Fitting a minibinder to an ArsR family transcriptional regulator

The site on this bacterial ArsR family transcriptional regulator poses a mixed chemical problem. Its largely helical surface sets leucines, isoleucines and a phenylalanine beside histidines and charged side chains. A partner has to cover the greasy parts without stranding polar groups away from water.

Target sequence: MPHRNLVAKELAGFLGVLSHPHRIHIIEELRDGERDVNSLQAALGISHSGVSQHLMLLRAHRLVNERRQGRRVFYHLLQPNTGYLVDRRDGFSGGGKHGRR

Starting binder sequence: SAELVAVVEASGPREMADYRRYLRALLIARGEPGGEFSPEERRRQRETGEFLLELTLAKLRRLERRARRREEEENQ

The predicted pose of the binder on its target:
């Protein structure tokens, strides 16, 4: 009984993260590979701080992670613990058999 | 998504509000009929919506497996 209530609560928190148009748009952009904040800002048409706040929330829920290269920070989608999601990183798993869309 | 709806309905009104917000965001991501979205953009939005649904179901299944394991451990 308590574990089922916990599942529902945790799922609701996860759904809340996914229930913002800008966060869905970020996920859509990242399906094609890594992006830095400036690229996401241009795609979304919102402020740098707005993108950063969305990314921080996505990172907290393990949907994205960052990779630092010098002073540039790139974000990519994380595979869930099962690994059945395609990891689309710039120069790593991009292209493959399916290509980019 | 009947499985997802059943879990969310059992959780209460706040969880239903979050689920409704998710559905609204998914519909926006699938594209509105309008001049701002090309056929290619609408296809990408539809594919993203399908991806998000699959991600959500996978998360649900994982959470259910973890809950079942904890129940088994507590019954030991």
């Amino acid at each position: 009984m308590p574990h089922r209530n916990l599942v529902a609560k945790e799922l609701a928190g996860f759904l809340g993260v996914l229930s913002h148009p800008h966060r869905i748009h970020i996920i859509e952009e990242l399906r094609d590979g890594e992006r830095d904040v400036n690229s996401l800002q241009a795609a979304l048409g919102i402020s740098h701080s707005g993108v950063s706040q969305h990314l921080m929330l996505l990172r907290a829920h393990r949907l994205v992670n960052e990779r630092r290269q010098g002073r540039r920070v790139f974000y990519h989608l994380l595979q869930p613990n099962t690994g059945y999601l395609v990891d689309r990183r710039d120069g790593f798993s991009g292209g493959g058999k399916h290509g980019r869309r | 998504s009947a499985e997802l709806v059943a879990v969310v309905e059992a959780s209460g009104p706040r969880e239903m509000a979050d689920y409704r917000r998710y559905l609204r965001a998914l519909l926006i991501a699938r594209g509105e009929p309008g001049g701002e979205f090309s056929p290619e953009e609408r296809r990408r939005q539809r594919e993203t919506g399908e991806f998000l649904l699959e991600l959500t179901l996978a998360k649900l299944r994982r959470l259910e497996r973890r809950a079942r394991r904890r129940e088994e451990e507590e019954n030991q």

All structures and binding outcomes here come from computation, and none has been measured. The binder presents two helices to the target. Each variant carries a few swaps in the binder and is compared with the template, the best design so far.

The first variant makes E47T and A67G, and the predicted effect is negative. In the template, binder E47 grazes target R31 and binder A67 rests against target H3. The variant cannot be placed reliably. Losing a charge near arginine could matter, as could putting flexible glycine in a helix.

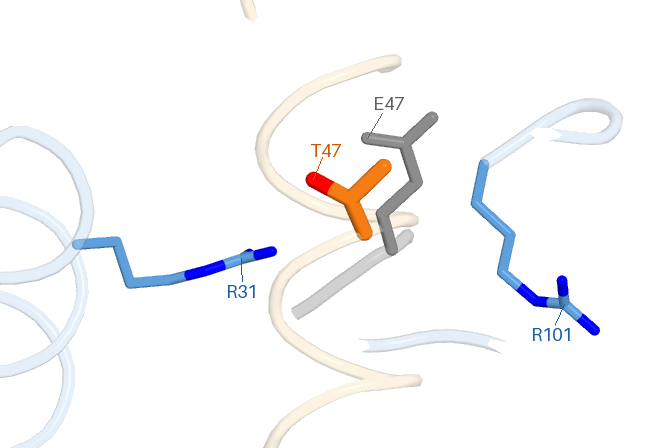
E47T beside target R31 and R101, with the old side chain gray, the new one orange and target residues blue. Here and below, any dashes link polar atoms that lie close in one sampled model; the text goes by what most predictions agree on, which may be fewer bonds.

With L23R and L55I, the binder is predicted to bind more tightly. Binder L55 meets only target P80, whereas I55 also reaches L18 and L63, plausibly filling this nonpolar patch better. Neither residue at binder position 23 holds a steady contact. The pose shifts, pairing binder R66 with target E10 and parting binder Y22 from target S19. Both swaps enter the template.

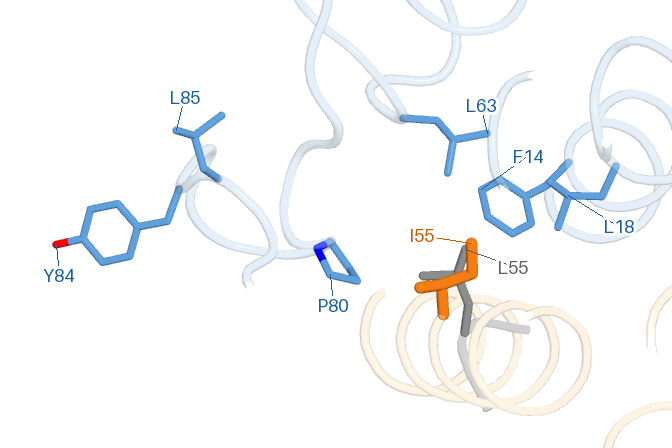
L55I among target F14, L18, L63 and P80.

Q45I with F51L is predicted to weaken binding greatly. Binder Q45 now only brushes target E28, while binder F51 lies across target I27, R31 and L77. No dependable pose emerges. Leucine offers less surface than the ring, but either swap could be responsible.

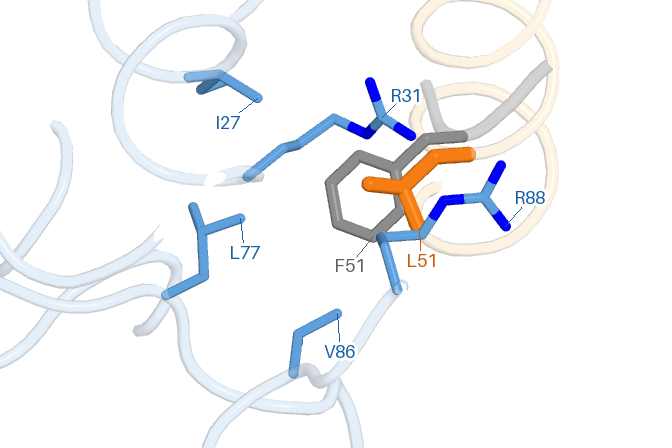
F51L, overlaid on the template pose, near target I27, R31 and L77.

For Q45I and E72L, the predicted effect is strongly negative. The placement is again uncertain, although binder E72 has no steady target contact to lose. Suspicion falls on binder position 45, where a side chain branched next to the backbone may suit the helix poorly.

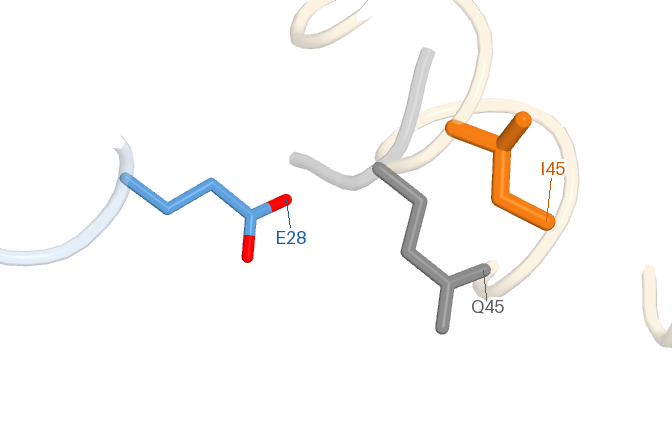
Q45I beside target E28.

Combining Q45I, F51L and T56A makes the modelled interface deteriorate sharply. Binder T56 lightly touches target L11, F14, L15 and L18, and alanine would offer them less. With no trustworthy pose, its effect cannot be separated from those of the other swaps.

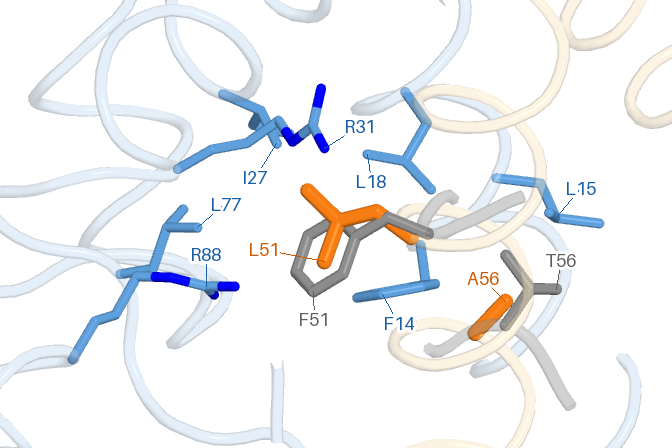
F51L and T56A near target F14, L15, L18, I27, R31 and L77.

The variant with V8A, Q45I and L60M is predicted to bind far more weakly. Binder V8 skims target L11 and L15, and binder L60 sits against L11. Both positions stay nonpolar, yet the pose is unresolved. Q45I is the common thread in these four setbacks, though it never appears alone.

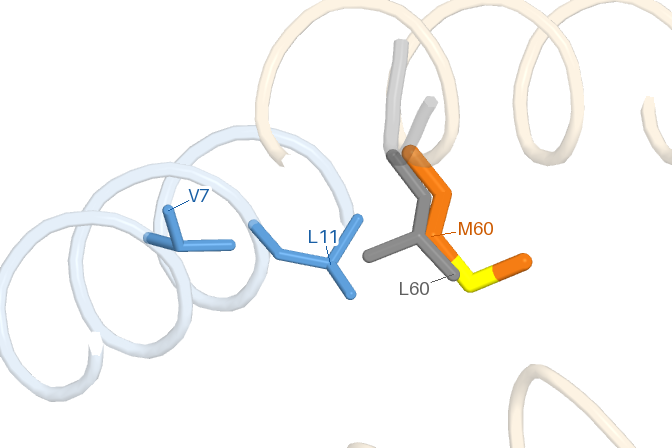
L60M near target V7 and L11.

E15S, G34A and F51L together are predicted to strengthen binding greatly. Binder position 15 moves from target A12 to S19. Binder L51 keeps the contact with target R31 but gives up I27 and L77, and the loop alanine, like the glycine before it, makes no steady contact.

The pose shifts as well. Binder Y19 and Y22 leave target L15, and Y19 meets target P21. Binder V7 leaves target A8, while binder V8 and S11 settle on target L11 and L15, respectively. Smaller side chains may allow this reseating, but no swap can take sole credit. All three join the template, showing that F51L can be accommodated in this setting.

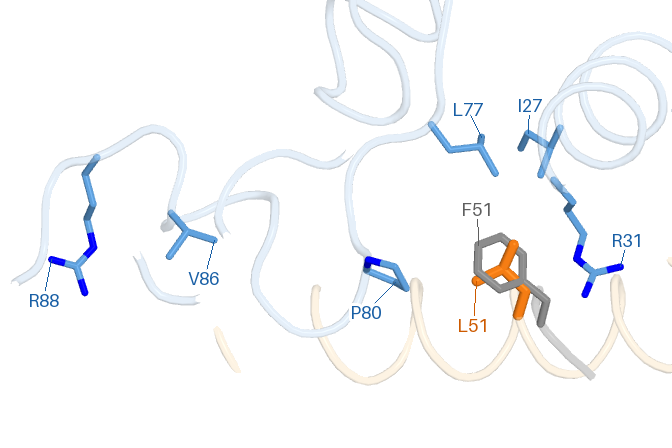
F51L near target I27, R31, L77 and P80.

On introducing Y22K, E47Q and L52F, the modelled interface deteriorates severely. In the new template, binder Y22 lies against target P21 and H22 and hydrogen bonds to H25. Binder E47 forms a salt bridge with target R31, and binder L52 nestles among target L18, I24 and I27. Removing a ring, neutralizing a charge and enlarging a leucine could each explain why no convincing pose remains.

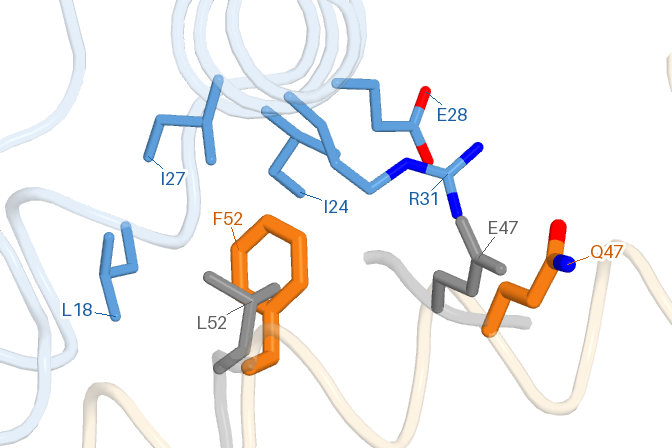
L52F and E47Q near target L18, I24, I27, E28 and R31.

I55V, R62K and R66Y leave predicted binding about the same. Binder I55 sits against target F14, L63 and P80, which the shorter valine only grazes. Binder positions 62 and 66 lose faint contacts with target P80 and E10, respectively. The looser fit appears tolerable, but the template is unchanged.

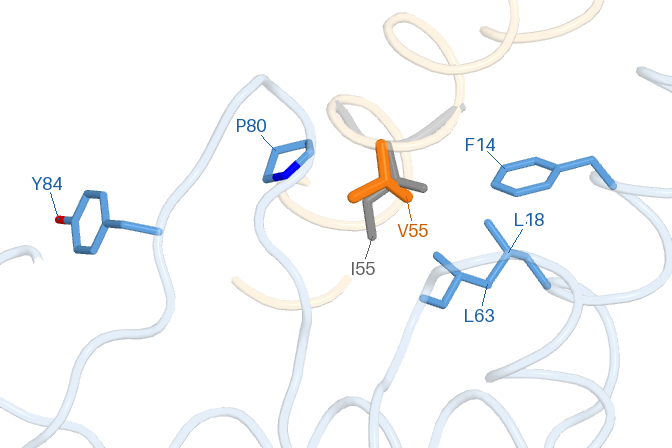
I55V among target F14, L18, L63 and P80.

With E47Y and L60F, the predicted effect is strongly negative. Binder Y47 still touches target R31 but cannot form a salt bridge, and binder F60 stays on target L11. Elsewhere, binder L4 loses target L11, binder R44 loses its hydrogen bond to the target E28 backbone, and binder E74 loses its bond to target H3. The lost charge pair or the added bulk may unsettle the wider interface.

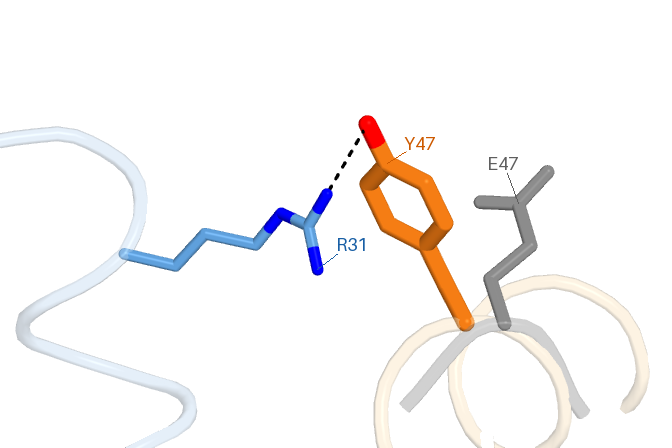
E47Y beside target R31, with the old binder overlaid on the new pose.

A variant bearing R23Y, R44Y and R70M is predicted to bind much more weakly. By now binder R23 hydrogen bonds to target H25 and pairs with E28. Binder R44 bonds to the target E28 backbone and pairs with D32, while binder R70 leans on target H3. The variant has no reliable placement, plausibly because tyrosines cannot balance those acidic residues.

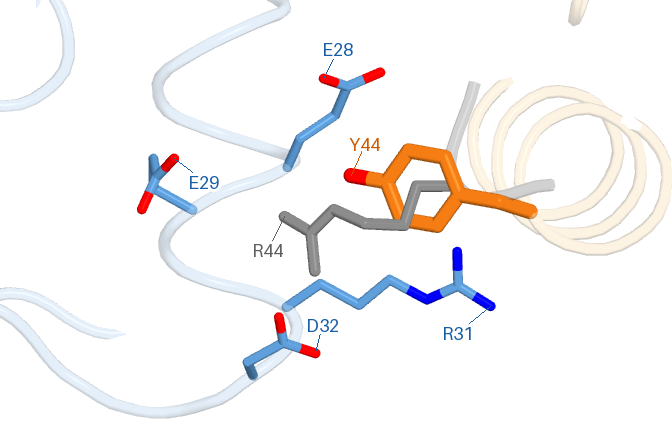
R44Y near target E28, E29, R31 and D32.

The pair L52Q and R62M is predicted to weaken binding drastically, and the pose becomes uncertain. Binder R62 hardly reaches target P80, so L52Q is the likelier cause. It would press a polar amide against target L18, I24 and I27, whose side chains offer no hydrogen bonding partner.

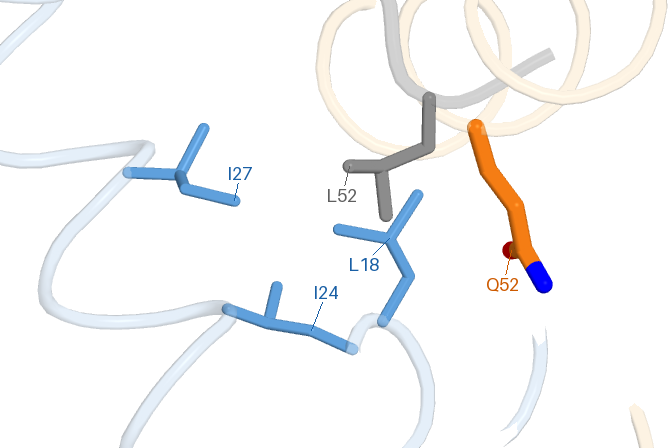
L52Q, overlaid on the template pose, among target L18, I24 and I27.

After R23H, I55V and K59N, the modelled interface deteriorates greatly, with no settled pose. Histidine is shorter than binder R23 and mostly neutral, making it a poor partner for target E28. Asparagine lacks the long carbon chain that binder K59 lays against target F14. I55V was tolerated earlier, though trimming two neighbors of F14 at once may cost more.

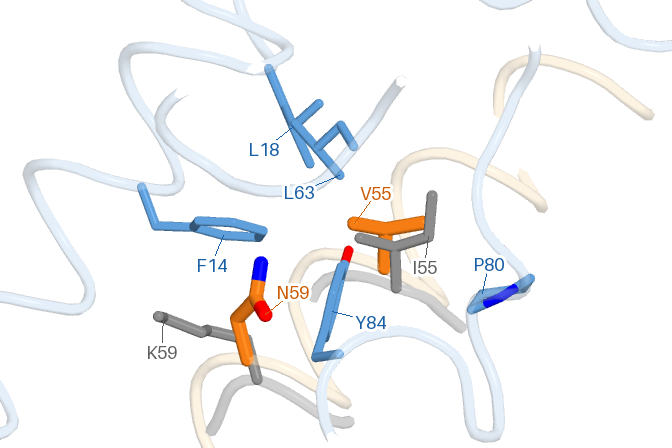
I55V and K59N, overlaid on the template pose, near target F14, L18, L63 and P80.

For Q45M and R66K, the predicted effect is essentially neutral. Binder positions 45 and 66 keep their glancing contacts with target E28 and E10, respectively. Position 45 thus need not be polar here, which fits the idea that isoleucine's shape was the trouble, although the template has since changed. Neither swap is kept.

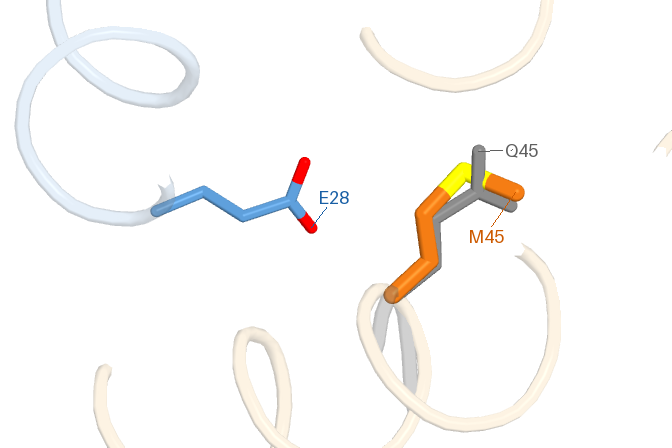
Q45M beside target E28.

S15A, L26Q and L60V produce little change in the modelled interface. Binder A15 and V60 retain target S19 and L11, respectively. Binder Q26 hydrogen bonds to the backbone of target A43 and L44, which leucine only skimmed. That gain may be offset elsewhere: binder R23 loses its salt bridge to target E28, and binder E41 brings a like charge close to that glutamate. Binder S11 and L52 also lose target L15 and L18, respectively. The template stays.

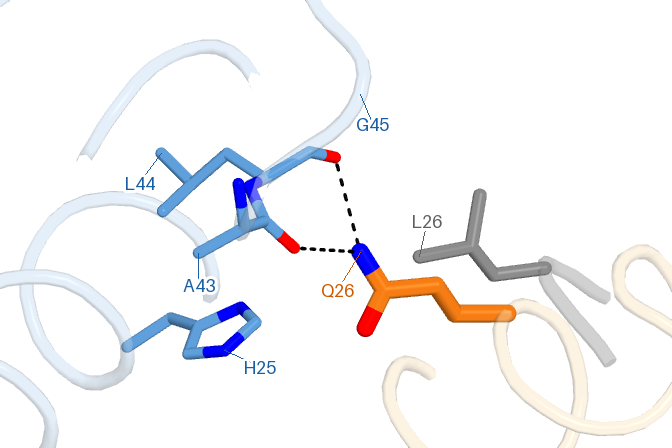
L26Q near target H25, A43, L44 and G45.

With Y22N and E54Y, the binder is predicted to bind far more weakly. Asparagine cannot reproduce the broad face that binder Y22 offers target P21, H22 and H25. Tyrosine also adds bulk where binder E54 meets target P80. The pose is too doubtful to tell which matters more.

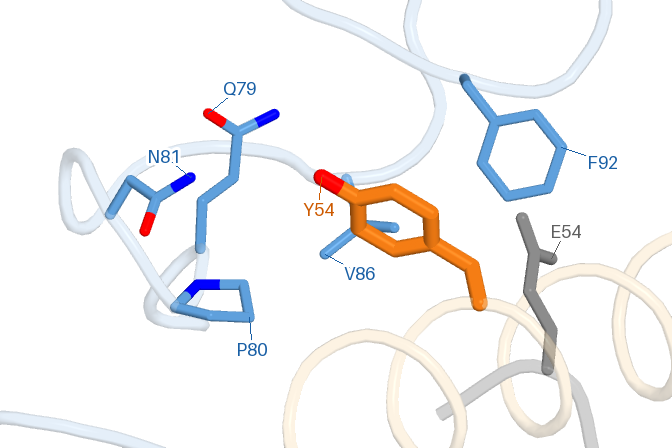
E54Y near target Q79, P80 and N81.

The predicted effect of S15Q, Y22L and E71D is heavily negative, again without a credible pose. Binder S15 and E71 touch target S19 and H3, respectively, and either contact could suffer. Leucine keeps binder position 22 hydrophobic but lacks both the ring and the hydroxyl, suggesting that greasiness alone is not enough beside target H25.

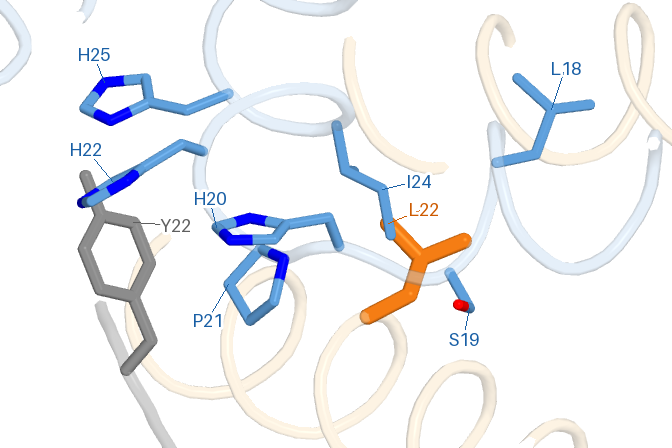
Y22L, overlaid on the template pose, near target P21, H22 and H25.

S15R, L53Y and R70L leave the modelled interface about level. Binder R15 trades target S19 for L18 and I24 and hydrogen bonds to the L18 backbone, so a long side chain can fit here. Binder position 53 still makes no steady contact, and binder L70 touches target H3 as arginine did. These swaps are not carried forward.

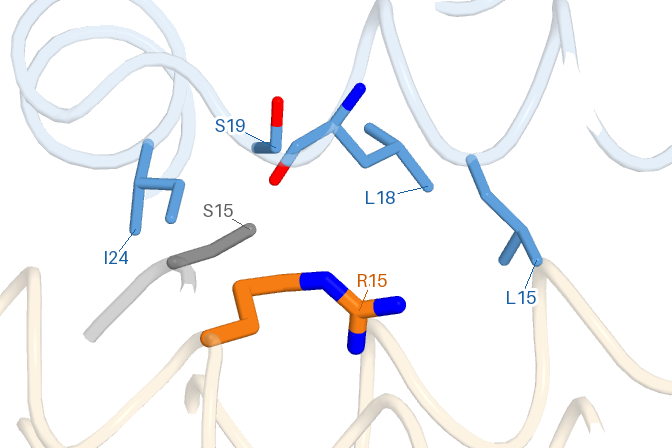
S15R near target L15, L18, S19 and I24.

The best design overall carries E15S, L23R, G34A, F51L and L55I. It has a confidently modelled interface and is predicted to bind far more tightly than the start.

Final binder sequence: SAELVAVVEASGPRSMADYRRYRRALLIARGEPAGEFSPEERRRQRETGELLLEITLAKLRRLERRARRREEEENQ

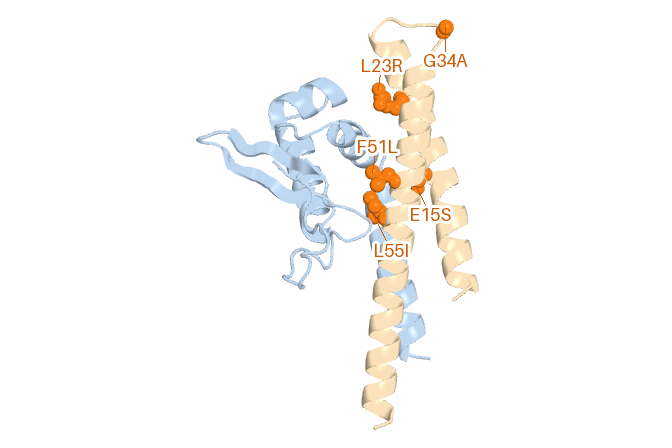
The final complex, with the target pale blue, the binder pale orange and side chains that differ from the start as orange spheres.

The predictions favor a nonpolar core with complementary charges beside it, though every preference is inferred from grouped swaps. In the core, they favor leucine at binder position 52 against target L18, I24 and I27, and isoleucine or valine at 55 against target F14, L63 and P80. Leucine or valine suits binder position 60 against target L11. Leucine serves at binder position 51, and the long lysine at 59 appears worth keeping over target F14.

On the polar side, the predictions favor binder Y22 against target P21, H22 and H25. They also favor binder R23 facing target H25 and E28, binder R44 facing target D32, and binder E47 facing target R31. Binder positions 15, 26, 53, 62, 66 and 70 look more permissive. The changes to avoid are isoleucine at binder position 45, a polar or bulkier residue at 52, loss of the tyrosine at 22, and uncharged replacements at 23, 44 and 47.